# Reading a Nanobody Interface, One Mutation at a Time

Our target is chloramphenicol acetyltransferase from Hyphomicrobiales, an enzyme of the kind that inactivates the antibiotic chloramphenicol by acetylating it; the sequence may be one domain of it. Our binder is a nanobody of 115 residues. No experiment stands behind what follows: structures and binding outcomes alike are computed, and whether any of these designs really binds is unknown.

Target sequence: MTRSTRLNADYLSDAELAALEWGALGSNVRIHATCVINNSDRIFIGDNVRIDPYCVISVGSRLTIGSFVHIATGVSILGAGEVTVSNFAGISQGTRLISSTDDFSGRAMTGPLVPDDLKAVIHGPIVIGEHAVIGANTIVLPGTKVNDGATVGALSLVNRDLEPWTVNAGIPARRVRDRDREPERLAQDLRLRLRPSDSREG

Starting nanobody: QVQLQESGGGLVQPGGSLRLSCAASGSIGRIIFIGWYRQPPGKQREWVATINKNGKLSYADSVKGRFAISRDNAKNTVYLQMNDLKPEDTAVYYCNAFEGFRESWGQGTQVTVSS

The predicted pose of the binder on its target:
């Protein structure tokens, strides 16, 4: 194993990315060399994705990352639940998407070295919708859907579904106001820019 | 956009086999990955198997060794061969395709495994 450079480290090259066994890997995917990624064969990535330094991605089930997604520095995606980060979503620095939790009530033991029959681990899916933006250092808990267009302020706890095209914040996160839907219209403009002209092969 | 049509569901006894089909129309060559999800009664939809654009196959742990995904490019069809079926495989099975900006889902086909 080659140790990463602590200074002037860069994103993995196309060859380095291709050497890993991904579930799927689209075009123009940038993953920083300082990231820790387990179970890449369960990770499915679309086009135009950047995963910044020091992210930890260790999933026991499927992770799907759509297209035009930015996962900022220090983000963690952990647990055995399915996680989806949809097209045009943004996950800000230090945020944790946690799809599994131990029982904290005292009814069972905890921790990965304890046999499963002595634990009561809860797994739940996480969905980050299209155009959703999760603010820095936010925690998203198992079984939570941040619907399309919803935003979450920094230092929030998301322990329930958030309604589409709303602005949310707090511990736990609550709806603050409606969000303008202009990003959705602008994304349509982007899709038009990416279509081939009529004079090109179809 | 890709349109997806599932078929092949039905009632089967434990230990039996079924083959599901997902006929795709539209821009098949633009698909980054395509595969199957299932929704058991009263539970959330869960991933089953995926084939990516390069032909790499991926499976959920619960179906490894029993299910096989394949693709027939001439027919634009993806198959899920399900062997050694168990009652916990009972679910509505959905075909799913991802083509860059778009995710497409079929309407689903019911698979029931009961004695």

Residues are counted sequentially along each chain shown, not by an antibody numbering scheme.

What does the site look like? Loops supply much of it: the target's Glu21 to Ser27, Asp41 and Arg42, Gly46 and Asp47, Gly66 to Phe68, and Asn87 and Phe88. Strands add Phe44, Ile45, Thr64 and Ile65, and a helix brings Arg191 and Leu194. So we have greasy patches with charges scattered around them.

How does the starting nanobody meet it? In CDR1, Ile32 sits on Gly46, and Phe33 covers Ala24 and Phe44. In CDR2, Thr50 touches Phe44 and hydrogen-bonds to Arg62, while Lys56 forms a salt bridge with Glu21. In CDR3, Phe98 and Phe101 are the large aromatic contacts. This design is our first reference. Each mutant is compared with the current reference, and replaces it only if predicted to bind better.

## 1. Phe98Trp

If we swap in the Phe98Trp mutant, does the binder hold onto the target any differently?

Prediction: Yes, it loses hold, and by a wide margin. The reference stays.

In the reference, the binder's Phe98, in CDR3, lies against the target's Gly66 and Asn87. For Trp98 the model offers no pose we can trust, so its new contacts cannot be read. Tryptophan is bulkier than phenylalanine, and a plausible inference is that this spot has little room for the extra size.

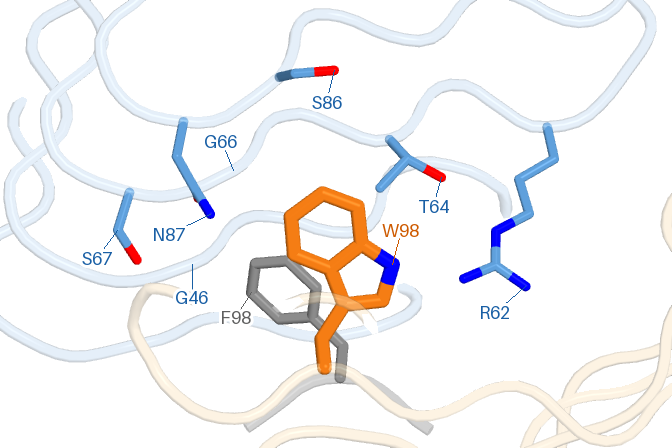
Close-up of Phe98Trp, with the old side chain in gray, the new one in orange and target residues, including Gly66 and Asn87, in blue. Dashes in these pictures mark polar contacts in a single prediction; only those that persist from model to model count as bonds in the text.

## 2. Phe33Met

Will Phe33Met let the binder engage the target more strongly?

Prediction: No, much less strongly. The reference is unchanged.

Phe33 belongs to CDR1 and covers the target's Ala24 and Phe44. Methionine is also hydrophobic, so what is missing? The aromatic ring. We may infer that a flat, broad side chain suits Phe44 better than a flexible, narrow one, though the mutant's pose is too uncertain to show what Met33 does.

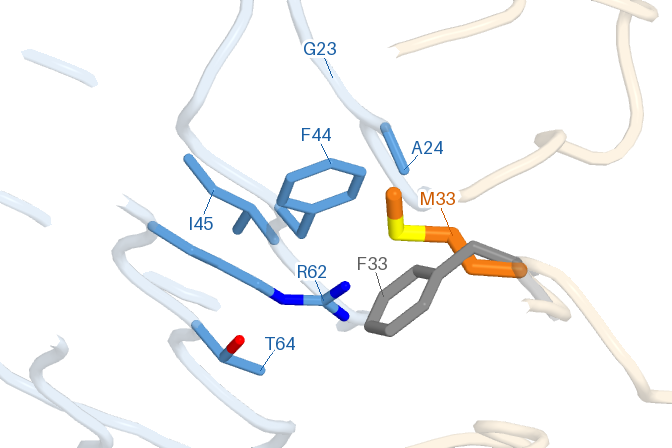
Close-up of Phe33Met, laid onto the earlier design's pose, with target residues including Ala24, Phe44 and Arg62.

## 3. Ser58Thr

I'm tempted to drop Ser58Thr from the panel. Would that mean missing a better binder?

Prediction: No, drop it; modelled binding declines plainly. We keep the same reference.

Ser58, in CDR2, is a small residue resting against the target's Phe44. Threonine keeps the hydroxyl and adds one methyl group. The model gives no dependable placement for Thr58, so the cause stays open, but the added bulk is a reasonable suspect.

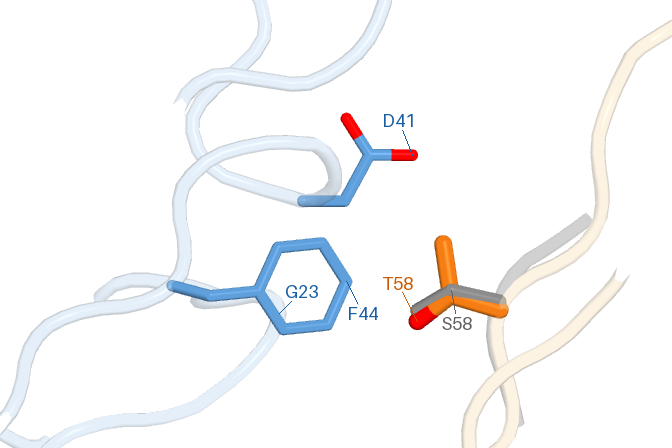
Close-up of Ser58Thr, with the target's Gly23, Asp41 and Phe44.

## 4. Ile32Leu with Arg102Ile

Is the mutant carrying both Ile32Leu and Arg102Ile predicted to strengthen or weaken binding to the target?

Prediction: It is predicted to strengthen it, by a large step. This double mutant becomes the reference.

In CDR1, Leu32 stays against the target's Gly46, just as Ile32 does. In CDR3, Arg102 places a positive charge near the target's Arg191 and Arg195, whereas Ile102 makes only slight contact with Asn87 and Arg191. The binder's Phe101 also gains contact with Phe88. Relief from charge repulsion is a likely contributor, but the mutations arrive together, so neither can claim the gain.

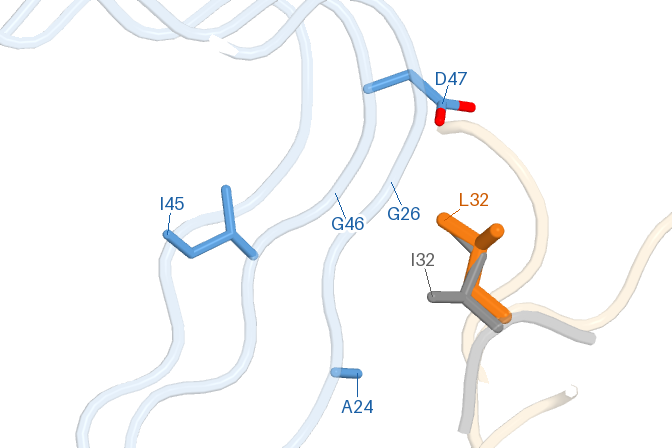
Close-up of Ile32Leu, with target residues including Gly26, Gly46 and Asp47.

## 5. Gly100Ser

If you can, please tell me: with the Gly100Ser mutant, does the binder become less sticky toward the target?

Prediction: No, it should be about equally sticky. With no clear gain, the reference stays as it is.

Gly100 is a CDR3 residue whose backbone hydrogen-bonds to the target's Ser67. Ser100 keeps that bond, since it belongs to the backbone rather than the side chain. The binder's Phe98 also picks up contact with Gly46, without a visible benefit. The small hydroxymethyl group seems to be tolerated here, not rewarded.

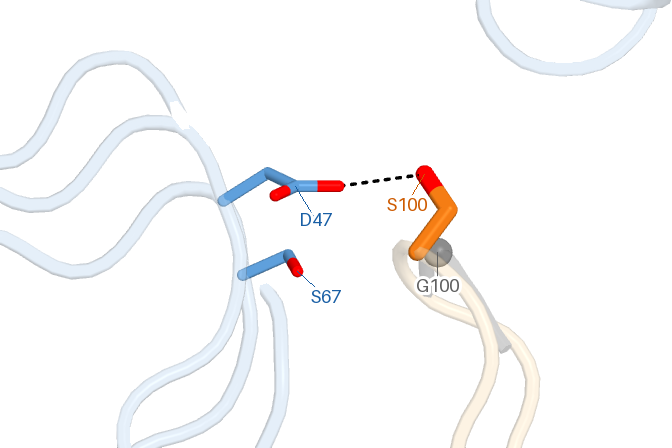
Close-up of Gly100Ser, with the target's Asp47 and Ser67.

## 6. Ser58Asn

Would the Ser58Asn mutant hurt the binder's grip on the target?

Prediction: Yes, it would weaken binding severely. The reference does not change.

We are back in CDR2, facing the target's Phe44. Asn58 still touches that ring, so the listed contact alone does not explain the loss. Asparagine, like threonine, is larger than serine, and both fare worse in the predictions. The shared inference is that this position prefers a very small side chain.

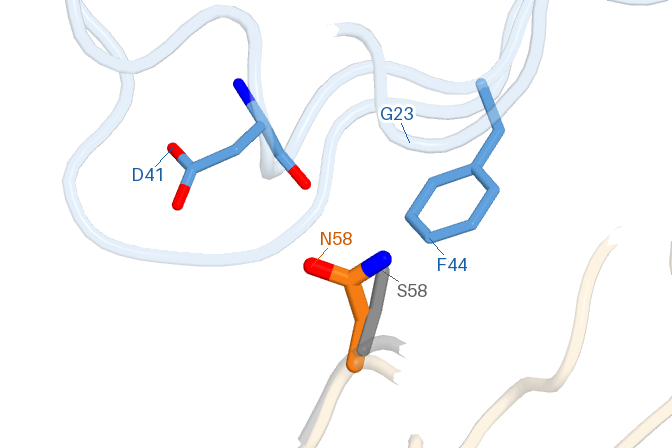
Close-up of Ser58Asn, with the target's Gly23, Asp41 and Phe44.

## 7. Thr50Ser

If we swap in the Thr50Ser mutant, does the binder hold onto the target any differently?

Prediction: Yes, it loses much of its hold. The reference stands.

Thr50, in CDR2, touches the target's Phe44 and hydrogen-bonds to Arg62. Ser50 does both as well. Nearby, the binder's Phe33 trades contact with Thr64 for contact with Arg62. Nothing here accounts for so large a drop. The mutation removes one methyl group, and perhaps that lost bulk matters beside Phe44, but this is only a guess.

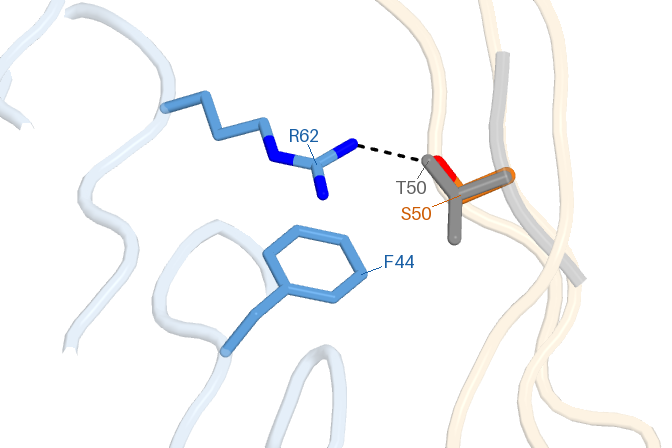
Close-up of Thr50Ser, with the target's Phe44 and Arg62.

## 8. Lys56Asp

Will Lys56Asp let the binder engage the target more strongly?

Prediction: No, far less strongly. The reference remains in place.

Lys56, in CDR2, pairs its positive charge with the target's Glu21 and lies against Trp22. Aspartate reverses the charge, setting negative near negative. No reliable pose emerges for Asp56, but lost attraction and new repulsion are a sensible inference.

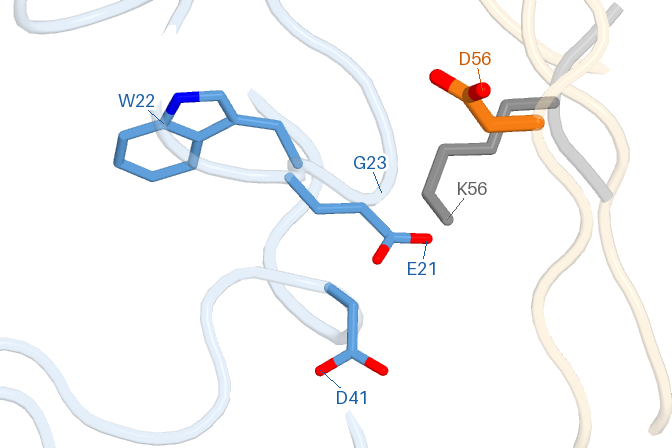
Close-up of Lys56Asp, with the target's Glu21, Trp22, Gly23 and Asp41.

## 9. Phe101Ile

I'm tempted to drop Phe101Ile from the panel. Would that mean missing a better binder?

Prediction: Yes, keep it; modelled binding improves clearly. This mutant is the new reference.

Phe101, in CDR3, touches the target's Phe68, Asn87, Phe88, Arg191 and Leu194. Ile101 gives up the side-chain contact with Asn87 but retains the others, along with the backbone hydrogen bond to Asn87. Elsewhere, the binder's Arg30 gains a hydrogen bond to Ser27. It seems that a compact aliphatic group can serve this greasy pocket without an aromatic ring.

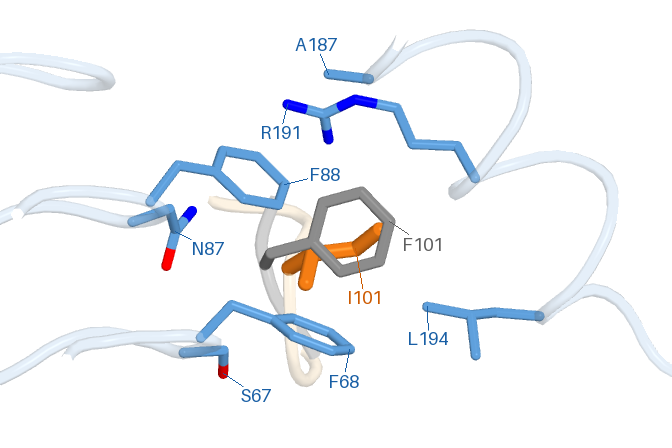
Close-up of Phe101Ile, with target residues including Phe68, Phe88, Arg191 and Leu194.

## 10. Lys56Ile

Is the Lys56Ile mutant predicted to strengthen or weaken binding to the target?

Prediction: It is predicted to weaken it, and strongly. The reference carries on.

Can grease replace charge beside the target's Glu21 and Trp22? Ile56 only grazes both, and the salt bridge is gone. The binder's Asn52 gains a hydrogen bond to the backbone of Trp22, but Trp47, Lys53 and Ser58 each lose a contact. The likely reason is that an uncharged side chain cannot answer Glu21.

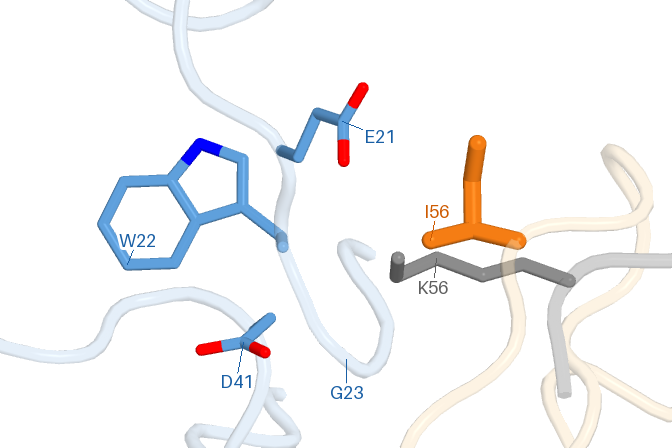
Close-up of Lys56Ile, with the target's Glu21, Trp22, Gly23 and Asp41.

## 11. Thr50Trp with Ile101Met

If you can, please tell me: with the mutant carrying Thr50Trp and Ile101Met, does the binder become less sticky toward the target?

Prediction: Yes, much less sticky. The reference holds its place.

Thr50 sits by the target's Phe44 and Arg62; Ile101 sits among Phe68, Phe88, Arg191 and Leu194. Neither new side chain is placed with confidence. Tryptophan is a far larger intruder than methionine, which makes crowding at position 50 a fair suspicion, but the pair is tested only together and the blame cannot be divided.

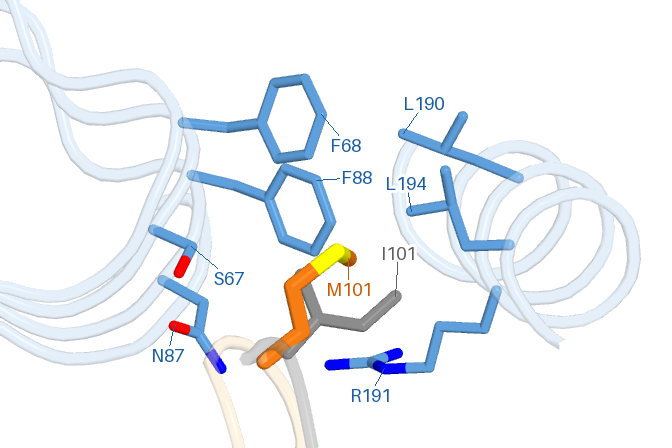
Close-up of Ile101Met, with target residues including Phe68, Phe88, Arg191 and Leu194.

## 12. Thr50Ala with Gly100Pro

Would the mutant with Thr50Ala and Gly100Pro hurt the binder's grip on the target?

Prediction: Yes, it would weaken binding greatly. The reference is retained.

Ala50 still touches the target's Phe44 but loses the hydrogen bond to Arg62, as alanine has no hydroxyl. Pro100 touches Asp47, while the backbone hydrogen bond to Ser67 disappears. The binder's Tyr37 also turns from Arg62 to Glu82. Lost polar contacts probably contribute, though we cannot say which mutation costs more.

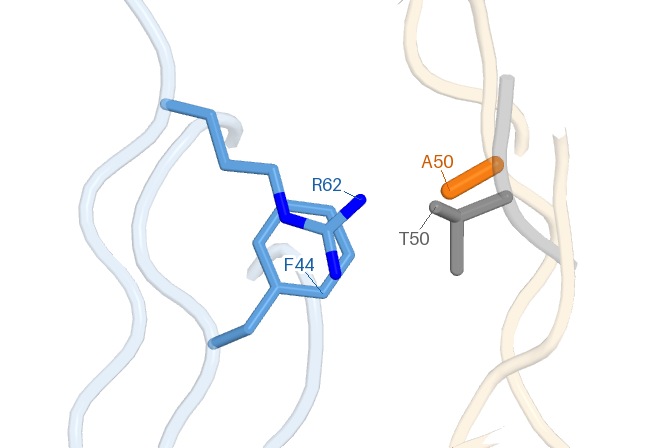
Close-up of Thr50Ala, with the target's Phe44 and Arg62.

## 13. Leu32Asp

If we swap in the Leu32Asp mutant, does the binder hold onto the target any differently?

Prediction: Yes, it loses hold, by a large amount. The reference is kept.

Leu32, in CDR1, rests on the target's Gly26 and Gly46. Aspartate is shorter and charged, and the model cannot place it reliably. We can infer that swapping an apolar contact for a negative charge is costly here.

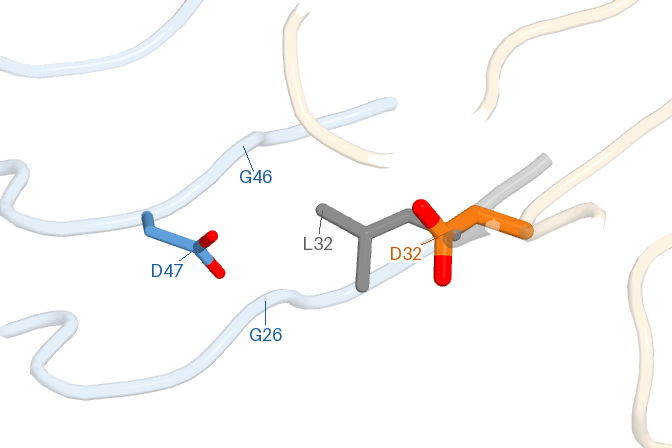
Close-up of Leu32Asp, with the target's Gly26, Gly46 and Asp47.

## 14. Lys56His

Will Lys56His let the binder engage the target more strongly?

Prediction: No, considerably less strongly. The reference stays put.

This one deserves a pause, because His56 looks busy: it hydrogen-bonds to the target's Glu21 and to the backbone of Trp22, and touches Asp41. Yet the salt bridge is gone, and the binder's Gln44, Trp47 and Lys53 lose contacts. Histidine is mostly uncharged at neutral pH, so a weaker answer to Glu21 is a reasonable inference.

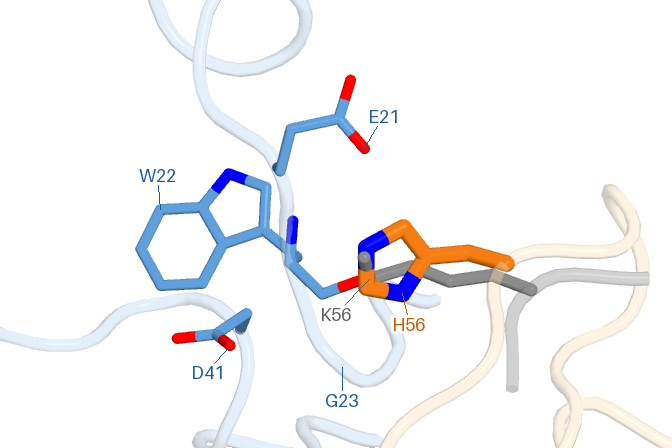
Close-up of Lys56His, with the target's Glu21, Trp22, Gly23 and Asp41.

## 15. Phe33Trp

I'm tempted to drop Phe33Trp from the panel. Would that mean missing a better binder?

Prediction: Yes, keep it; modelled binding is clearly better. This mutant becomes the reference.

Phe33 covers the target's Ala24 and Phe44. Trp33 keeps both and extends to Ile45, Gly46 and Thr64. The larger aromatic surface is the likely advantage.

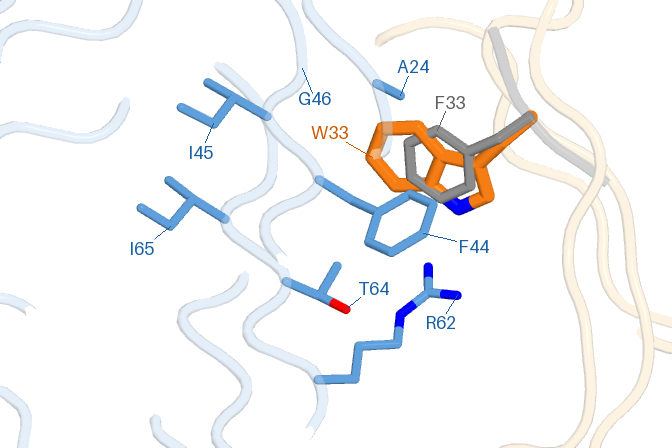
Close-up of Phe33Trp, with target residues including Ala24, Phe44, Ile45, Gly46 and Thr64.

## What does this target want?

The best design overall is this last reference, which carries Ile32Leu, Phe33Trp, Phe101Ile and Arg102Ile and is predicted to bind far better than the starting nanobody.

Final nanobody: QVQLQESGGGLVQPGGSLRLSCAASGSIGRILWIGWYRQPPGKQREWVATINKNGKLSYADSVKGRFAISRDNAKNTVYLQMNDLKPEDTAVYYCNAFEGIIESWGQGTQVTVSS

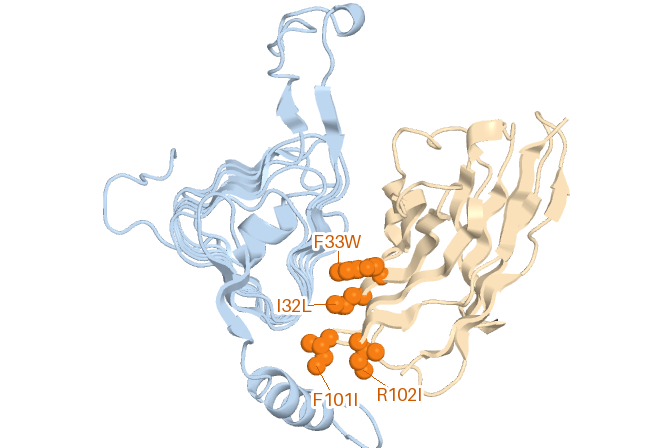
The whole final complex, target in pale blue and binder in pale orange, with the side chains that differ from the start shown as orange spheres.

What do the predictions favor? At binder position 33, a broad aromatic: tryptophan over phenylalanine, and phenylalanine over methionine, against the target's Phe44 and its neighbors. At 56, lysine, whose positive charge meets Glu21; aspartate, isoleucine and histidine all fall short. At 58, serine, since both larger replacements lose. At 98, phenylalanine rather than tryptophan.

At 101, isoleucine beats phenylalanine beside Phe68, Phe88 and Leu194; methionine remains unresolved, having been tried only alongside Thr50Trp. At 32, an apolar residue is favored over aspartate, but leucine's edge over isoleucine is never isolated. At 102, avoiding a positive charge near Arg191 and Arg195 is sensible, with the same doubt. At 50, threonine is favored over serine; alanine and tryptophan appear only in losing pairs. At 100, glycine and serine look equivalent, while proline is suspect but untested alone.

The broader lesson? Match charge with opposite charge, fill the greasy patches with side chains of the right size, and remember that a contact kept, or even gained, does not guarantee a better predicted binder.